An aspartate in a loop is the residue to remember at this site: it sits in a Cys-Asp-Asn-Ser-Asp stretch, with a second aspartate three positions on and an arginine close by. The target is a DUF3800 domain-containing protein from Bacteroidota, and the sequence shown may be one domain of it. The binder is a 66-residue minibinder.

Target sequence: MQPYKYILLKPDYYTFTTIGGTEYHCYFYTSEEIFSDYPSLSKKVFGFNIGLKDNVSLQKGLDKRIAATVVTILKNFIDEKKNAVIYICDNSDGREKARYHKFSHWFRQYNDGSIIQLKGVVRAGGTNILNALLIHKENKYLNDFIEAYEILTGAYTKPDDDELQNILNDPEW

Starting binder sequence: MNREILLIRGRNKEKVIAAAKYQIEQVKGIFAEHGIIKSIREIPLKSDNGYYVILVILEYELKDKQ

Predicted structure:
Amino acid sequence: MQPYKYILLKPDYYTFTTIGGTEYHCYFYTSEEIFSDYPSLSKKVFGFNIGLKDNVSLQKGLDKRIAATVVTILKNFIDEKKNAVIYICDNSDGREKARYHKFSHWFRQYNDGSIIQLKGVVRAGGTNILNALLIHKENKYLNDFIEAYEILTGAYTKPDDDELQNILNDPEW
Amino acid sequence: MNREILLIRGRNKEKVIAAAKYQIEQVKGIFAEHGIIKSIREIPLKSDNGYYVILVILEYELKDKQ
């Protein structure tokens, strides 16, 4: 699938507009404290998020070009910076499982095999915080990141096949 | 409403509190030219493995200025 053309508004901040007219903002920021016990890793981790201009989503289902565009931006950022990206899934409205599995699905469809997705959960105060670490398979700290991530996060449990199909068929983000 | 979730975790409570404040200011800087922060919630938590945790829920709008 051909990604949309995107532009860099400022360092580590990207935008693109879909054919339907929805403007997406994709940005990265330093995220040192999740790996604070591992000084050799902490400065190599960046947070990532996506926002919609005017808070408007016009899509009625998965626009495959959106997924292709987001994965391309992620790949270029990870390749250019030689760093890892942490995705913390929004859990404020009960849709975190849907977002998490849709993001994982986007990644599987458009990743060329160069970037590994580690999936986990932070359990705190009765809250499950779904997260994923994206890292280039040839990153020289790859094994260190795998070890640290497994210590810092609990095991991720995937949904059963019926739940997964319902999640993937839901057009909402 | 756009939302940003920040997860700050560490072994020292005072350092985690300070890191959360620092991270929030970094994110505010991202949006200074592109939008407006609508709300910020800092939720102190205790992880199952004994770390101090602050979950930040930041709500924002992306708009043209004027």
């Amino acid at each position: 699938m051909q990604p949309y053309k995107y532009i860099l508004l400022k360092p580590d901040y990207y935008t693109f507009t879909t054919i339907g007219g929805t403007e997406y903002h994709c940005y990265f920021y330093t995220s040192e404290e999740i790996f604070s016990d591992y000084p050799s890793l902490s400065k190599k981790v960046f947070g990532f998020n996506i926002g919609l201009k005017d808070n408007v989503s016009l899509q009625k289902g998965l626009d495959k070009r959106i997924a292709a565009t987001v994965v391309t931006i992620l790949k270029n950022f990870i390749d250019e910076k030689k760093n890892a990206v942490i995705y913390i899934c929004d859990n404020s409205d009960g849709r975190e499982k849907a977002r998490y599995h849709k993001f994982s699905h986007w990644f599987r469809q458009y990743n060329d095999g160069s970037i590994i997705q580690l999936k986990g959960v932070v359990r705190a105060g009765g809250t499950n915080i779904l997260n994923a670490l994206l890292i280039h398979k040839e990153n020289k700290y790859l094994n260190d990141f795998i070890e640290a991530y497994e210590i810092l996060t609990g095991a991720y449990t995937k949904p059963d096949d019926d739940e997964l199909q319902n999640i993937l068929n839901d057009p909402e983000w | 409403m756009n939302r940003e979730i920040l997860l700050i975790r560490g072994r020292n409570k005072e350092k985690v509190i300070a890191a959360a404040k620092y991270q929030i200011e970094q994110v505010k800087g991202i949006f200074a030219e592109h939008g407006i922060i609508k709300s910020i919630r800092e939720i102190p938590l205790k992880s199952d493995n004994g770390y101090y945790v602050i979950l930040v829920i930041l709500e924002y709008e992306l708009k043209d200025k004027q």

That aspartate is Asp90 of the target, and the second is Asp93. Around them the target offers an aromatic patch (Tyr13, Tyr27, Tyr29), a greasy area (Ile34, Val122, Ile129, Leu152) and an acidic pair, Glu32 and Glu33. The binder covered these with one helix and three strands. Structures and outcomes alike were computed by a prediction model, and no experiment has confirmed any of them. Each round was compared with the best design so far, the baseline, which at first was the starting design.

The first round combined Arg11→Leu/Tyr60→Phe. In the binder, Arg11 lay in a loop and formed a salt bridge with target Asp37, while Tyr60, on the third strand, hydrogen-bonded to Tyr27 and Asn49 and packed on Tyr27. The pair was predicted to impair binding, so the baseline stood. Leu11 hardly met Asp37, and Phe60 kept only the packing on Tyr27. Lost polar contacts probably contributed, though the round can't say which mutation mattered more.

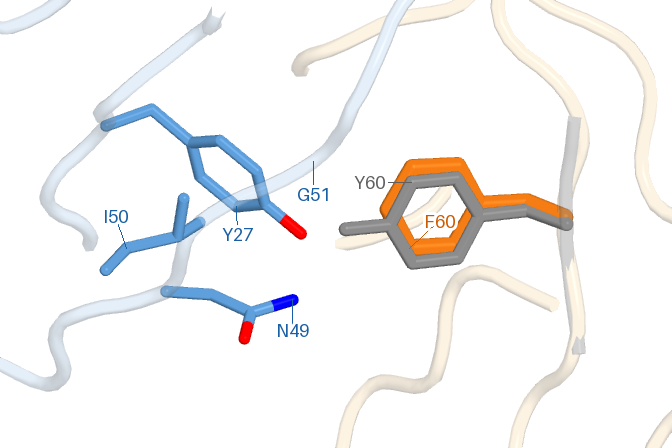
Close-up of Tyr60→Phe, with the old side chain in gray, the new one in orange and target residues Tyr27, Asn49, Ile50 and Gly51 in blue. Only one of the repeated predictions is pictured each time, with dashes for its possible hydrogen bonds; a bond that most other predictions lack is treated as absent in the text.

Round two joined Leu45→Phe/Lys46→Arg on the second strand. Leu45 packed on target Ala124, and Lys46 paired backbone to backbone with Gly125. The double mutant was predicted to destabilize the complex by a large margin and was dropped. The model gave no trustworthy placement for either new residue, so the contacts offer no explanation.

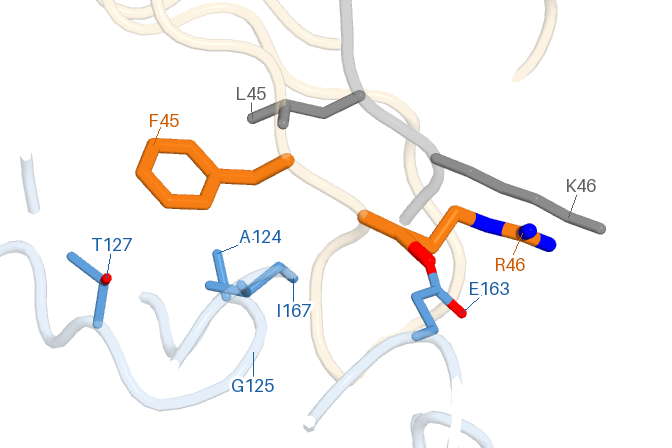
Close-up of Leu45→Phe and Lys46→Arg beside target residues Ala124, Gly125, Thr127, Glu163 and Ile167.

Next came a single mutation, Leu62→Thr, near the end of the third strand. Leu62 packed on target His25, Gly51, Leu52 and Lys53, and its backbone bonded to that of Asp54. The variant underperformed the baseline in silico and was not kept. Thr62 made only faint contact with His25 and Lys53, and the backbone bond disappeared. A smaller, more polar side chain probably covered this surface less well.

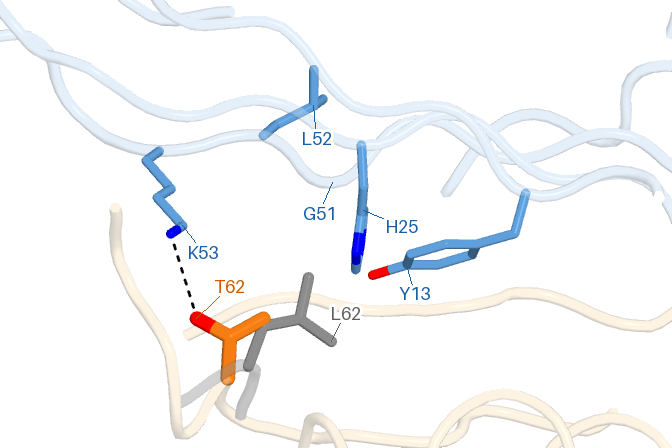
Close-up of Leu62→Thr, with target residues Tyr13, His25, Gly51, Leu52 and Lys53.

The fourth round paired Ile57→Leu/Glu61→Asp, both on the third strand. Ile57 packed on target Ser92 and Glu61 on Asn55. Predicted binding was essentially unchanged, and the baseline stayed as it was. Leu57 still packed on Ser92, while Asp61 lost its hold on Asn55, perhaps because its side chain is shorter.

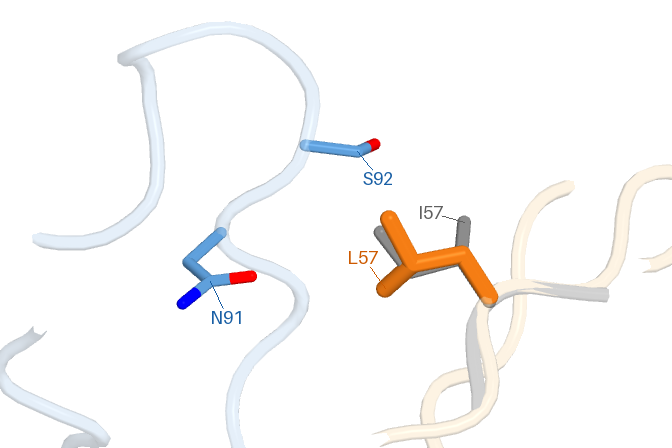
Close-up of Ile57→Leu, with target residues Asn91 and Ser92.

Round five tested Ile5→Phe/Glu61→Asn. On the first strand, Ile5 packed on target Ile88 and Asp90; Glu61 again packed on Asn55. This version was predicted to bind more weakly, and it was set aside. Yet Phe5 kept both neighbors and gained a backbone hydrogen bond to Tyr29, while Asn61 hydrogen-bonded to Asn55. The contacts don't account for the decline.

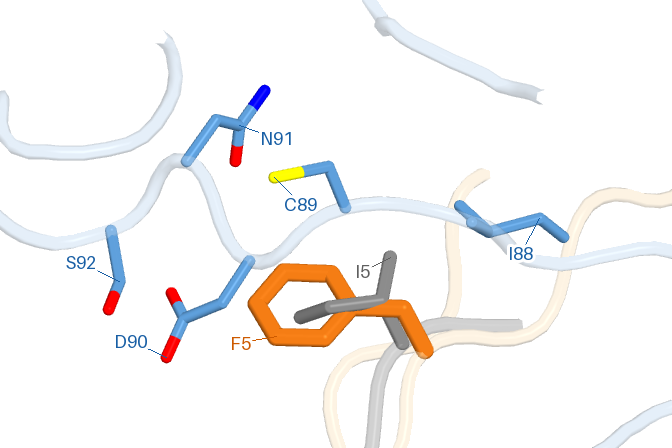
Close-up of Ile5→Phe, with target residues Ile88, Cys89, Asp90, Asn91 and Ser92.

Arg3→Lys was tried alone in round six. Arg3, on the first strand, formed salt bridges with target Asp90 and Asp93, hydrogen-bonded to Ser92, packed on Asp90 and sat close to the like-charged Arg99; its backbone also bonded to Asn49. The mutant matched the baseline in silico and did not replace it. Lys3 lost the salt bridges but retained the packing, the Ser92 bond and the backbone bond, which may have been enough to hold its place.

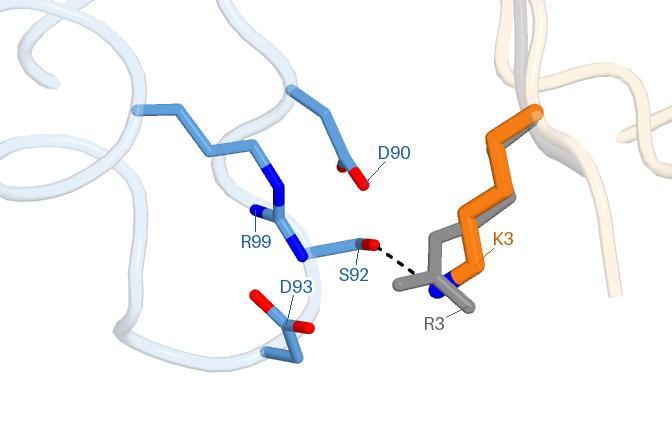
Close-up of Arg3→Lys, with target residues Asp90, Ser92, Asp93 and Arg99.

Round seven brought Gly29→Tyr/Leu55→Tyr. Gly29, on the helix, made only slight contact with target Lys10, and Leu55, on the third strand, packed on Ile129. Together the mutations were predicted to impair binding, and the baseline was retained. Tyr29 did little more than Gly29 had. Tyr55 gained hydrogen bonds to Asn91 and to the backbone of Cys89, but Leu62 lost its backbone bond to Asp54. Nothing here clearly explains the result.

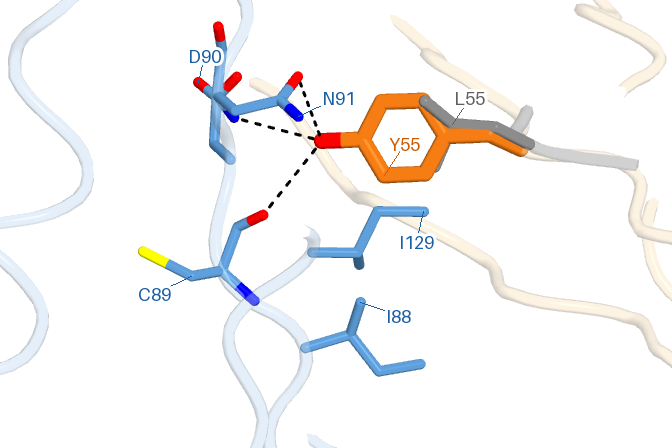
Close-up of Leu55→Tyr, with target residues Ile88, Cys89, Asp90, Asn91 and Ile129.

In round eight the mutation was Glu4→Asn, on the first strand. Glu4 hydrogen-bonded to target Tyr27, Tyr29 and Asn49 and packed on the latter two. This single mutation outperformed the baseline in silico and became the new baseline. Asn4 kept both tyrosine hydrogen bonds and the packing, giving up only the bond to Asn49. A neutral side chain may simply suit these uncharged neighbors better than a negative one.

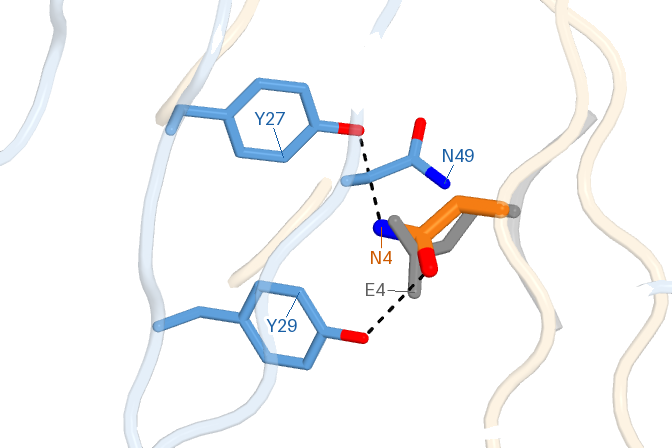
Close-up of Glu4→Asn, with target residues Tyr27, Tyr29 and Asn49.

With Asn4 in place, round nine tried Tyr51→Arg on the third strand. Tyr51 hydrogen-bonded to and packed on target Asp37. No real change in binding was predicted, so the Asn4 design remained the baseline. Arg51 formed a salt bridge with Asp37, and this pairing of opposite charges plausibly made up for the tyrosine's contacts.

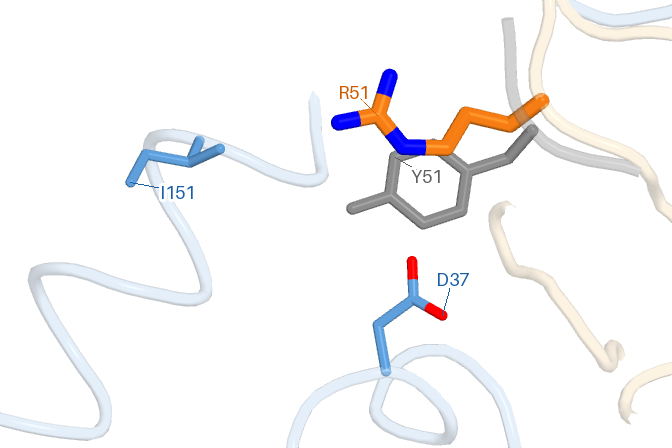
Close-up of Tyr51→Arg, with target residues Asp37 and Ile151.

Round ten combined Arg9→Met/Leu55→Met. In this baseline Arg9, on the first strand, hydrogen-bonded to the backbone of target Ile34 and packed on Ile34 and Leu152; Leu55 packed on Ile129. The pair performed on a par with the baseline and was not carried forward. Met9 packed on Ile34, Val122 and Leu152, and Met55 stayed on Ile129. Added greasy contact may have offset the lost side-chain hydrogen bond.

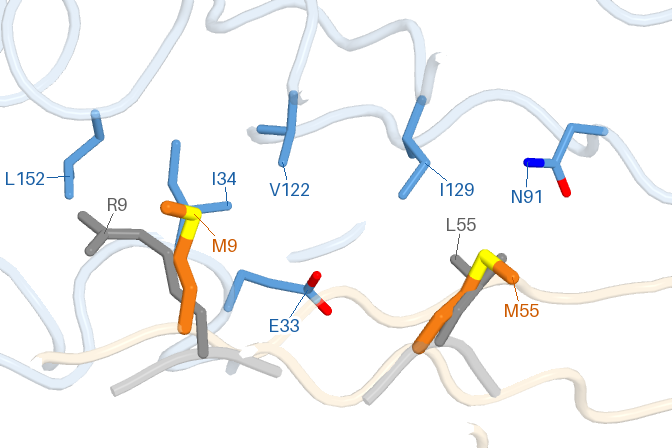
Close-up of Arg9→Met and Leu55→Met, with target residues Glu33, Ile34, Asn91, Val122, Ile129 and Leu152.

Position 9 returned in round eleven as Arg9→Val/Tyr60→Ala. Arg9 had the contacts just described, and Tyr60 still bonded to target Tyr27 and Asn49. Again the model predicted about equal binding, and the baseline held. Val9 packed on Ile34 and made backbone bonds to Glu33 and Ser36, whereas Ala60 touched nothing steadily. The new backbone bonds may have compensated for what the side chains lost.

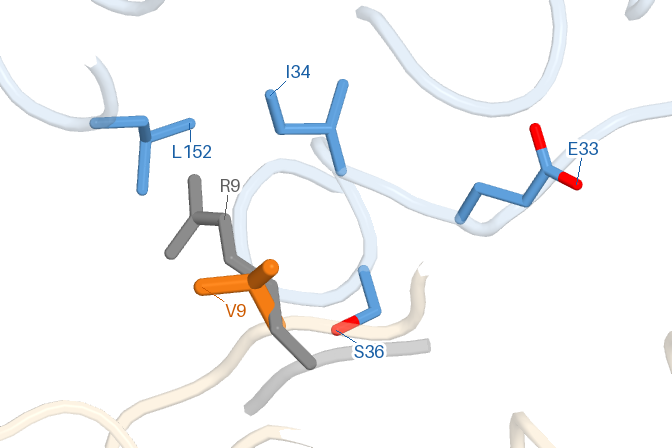
Close-up of Arg9→Val, with target residues Glu33, Ile34, Ser36 and Leu152.

Round twelve was His34→Ala, in the loop after the helix, where His34 packed on target Tyr13. The complex was predicted to be neither stabilized nor destabilized, and the baseline kept its histidine. Ala34 scarcely reached Tyr13. The original contact was probably too modest for its loss to show.

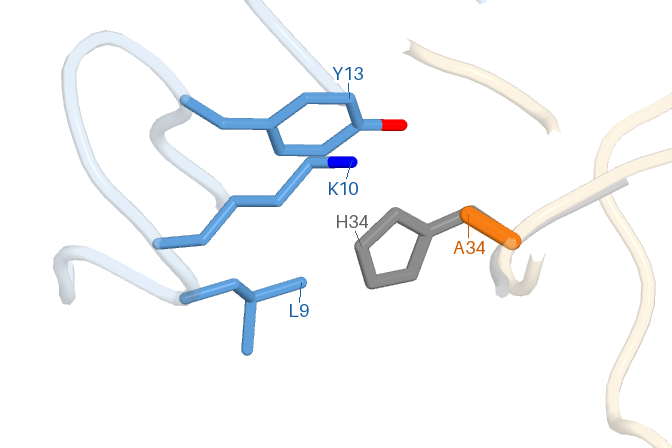
Close-up of His34→Ala, with target residues Leu9, Lys10 and Tyr13.

Round thirteen joined Gln23→Arg/Lys46→Arg. On the helix, Gln23 hydrogen-bonded to the backbone of target Thr30; Lys46 held its backbone pairing with Gly125. The double mutant was predicted to bind more tightly and replaced the baseline. Arg23 formed salt bridges with Glu32 and Glu33 and hydrogen-bonded to Thr30, while Arg46 kept the same backbone pairing. Arg23's positive charge beside two acids is the likelier source of the gain, though neither mutation was tested alone.

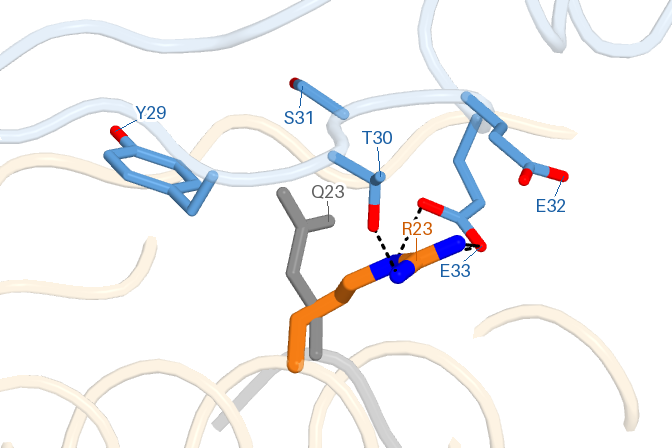
Close-up of Gln23→Arg, with target residues Tyr29, Thr30, Ser31, Glu32 and Glu33.

Against this new baseline, round fourteen set Ile5→Pro/Arg9→Ile. Ile5 packed on target Ile88 and Asp90; Arg9 held Ile34 and Leu152 and made a backbone bond to Ser36. The change was predicted to destabilize the complex and was discarded. Pro5 still packed on Ile88 and Asp90, and added Cys89, but Ile9 lost Leu152 and the side-chain bond to Ile34's backbone. Proline also fits poorly within strands, so either mutation could be to blame.

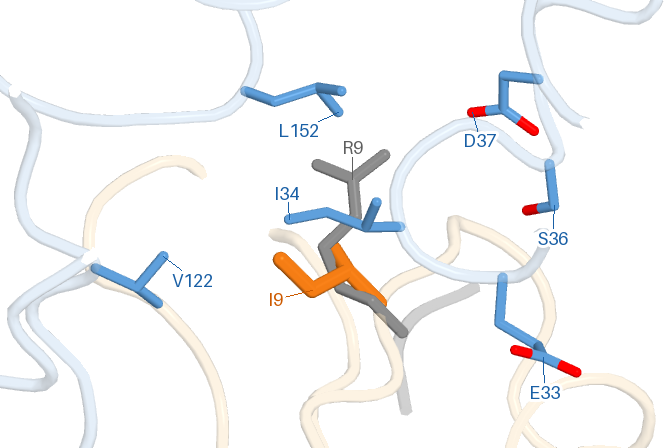
Close-up of Arg9→Ile, with target residues Glu33, Ile34, Ser36, Asp37, Val122 and Leu152.

The same isoleucine came back in round fifteen, as Arg9→Ile/Ile57→Thr, with Ile57 packed on target Ser92 beforehand. This combination underperformed in silico too, leaving the baseline unchanged. Ile9 now packed on Ile34, Val122 and Leu152 but lacked arginine's hydrogen bond; Thr57 made only weak contact with Ser92, and Tyr51 let go of Asp37. The lost polar contacts may have outweighed the greasy ones.

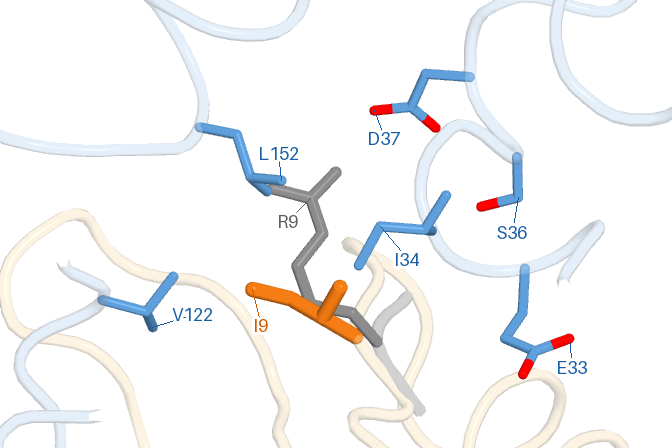
Close-up of Arg9→Ile in the design that also carries Ile57→Thr, with target residues Glu33, Ile34, Ser36, Asp37, Val122 and Leu152.

Round sixteen took two loop positions, Asn49→Phe/Lys63→Gln. The binder's Asn49 lightly touched target Ile151 and Leu152, and Lys63 did the same with Lys53 and Asp54. Predicted binding barely moved, and neither mutation was adopted. Phe49 found no steady partner, and Gln63 touched the same two residues as before. Both positions probably carried little of the interface to begin with.

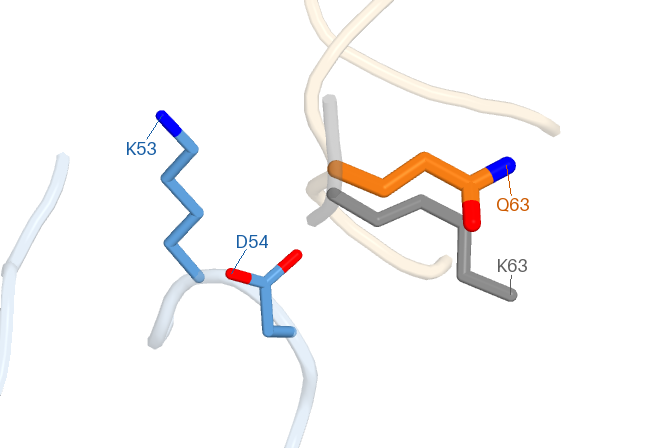
Close-up of Lys63→Gln, with target residues Lys53 and Asp54.

Round seventeen paired Ile5→Asn/Asp48→Tyr. Ile5 packed on target Ile88 and Asp90, and Asp48, in a loop, paired through its backbone with Arg123 and packed on it. The result was level with the baseline, which was kept. Asn5 hydrogen-bonded to Asp90, Glu96 and the backbone of Ile88, while Tyr48 lost Arg123. The new polar contacts may have balanced that loss.

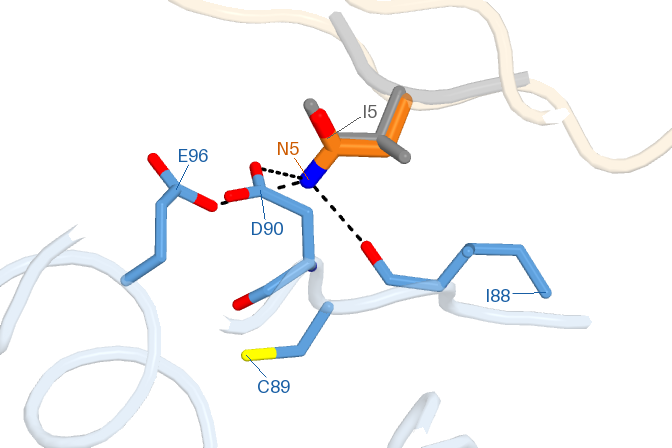
Close-up of Ile5→Asn, with target residues Ile88, Cys89, Asp90 and Glu96.

Round eighteen tested Arg3→Leu/Ile8→Val on the first strand. Arg3 still had its salt bridges to target Asp90 and Asp93, and Ile8 packed on Glu33. Once more, binding was predicted to be about the same, and the baseline did not change. Leu3 kept its packing on Asp90 and its backbone bond to Asn49 but lost the salt bridges and the Ser92 bond; Val8 stayed on Glu33. Leaving the neighborhood of the like-charged Arg99 may have offset the lost attraction.

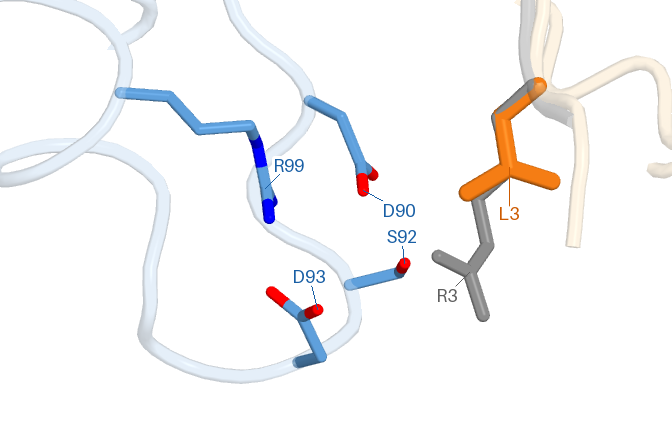
Close-up of Arg3→Leu, with target residues Asp90, Ser92, Asp93 and Arg99.

The best design overall was therefore the one from round thirteen, carrying Glu4→Asn/Gln23→Arg/Lys46→Arg. It was predicted to bind far more tightly than the starting design.

Final binder sequence: MNRNILLIRGRNKEKVIAAAKYRIEQVKGIFAEHGIIKSIREIPLRSDNGYYVILVILEYELKDKQ

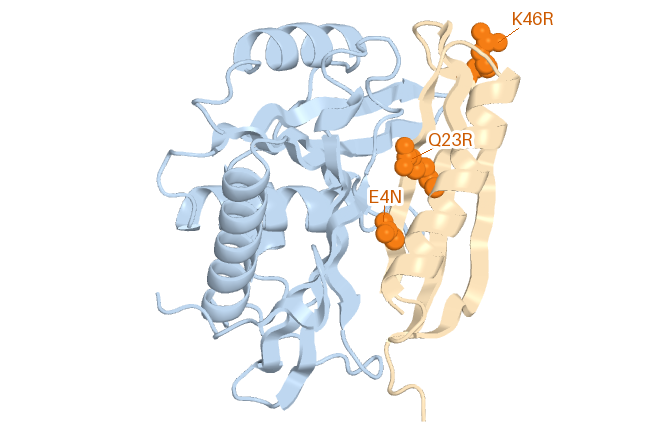
The whole final complex, with the target in pale blue, the binder in pale orange and the side chains that differ from the start shown as orange spheres.

For this target, the predictions favor a small, neutral, hydrogen-bonding side chain at binder position 4, facing Tyr27, Tyr29 and Asn49; asparagine did better there than glutamate. They also favor a positive charge at position 23, opposite Glu32 and Glu33, with the caution that Arg23 arrived together with Arg46. Position 62 wants a greasy side chain over His25, Gly51, Leu52 and Lys53, since threonine alone was costly.

Other positions call for care. Phenylalanine at 45 looks risky near Ala124: its round failed badly, while its partner, Arg46, later sat comfortably in the best design. At position 9, methionine and valine were tolerated but isoleucine appeared in two weaker designs, always with a partner, so arginine remains the safer choice. At position 5, asparagine held level while phenylalanine and proline came with losses, again only in pairs. Keeping Arg11 near Asp37 also seems prudent, though its replacement was never tested alone.

Elsewhere there is room to move. Arg3 looks ideal beside Asp90 and Asp93, yet lysine, and leucine in a pair, did about as well, so a visible salt bridge doesn't guarantee a predicted gain. Position 51 accepted arginine in place of tyrosine, and position 34 accepted alanine. The broader lesson is to match charge and polarity to the immediate neighbors, keep the greasy contacts covered, and not judge a mutation by its number of new hydrogen bonds: Tyr55 gained several in a design that was predicted to bind more weakly.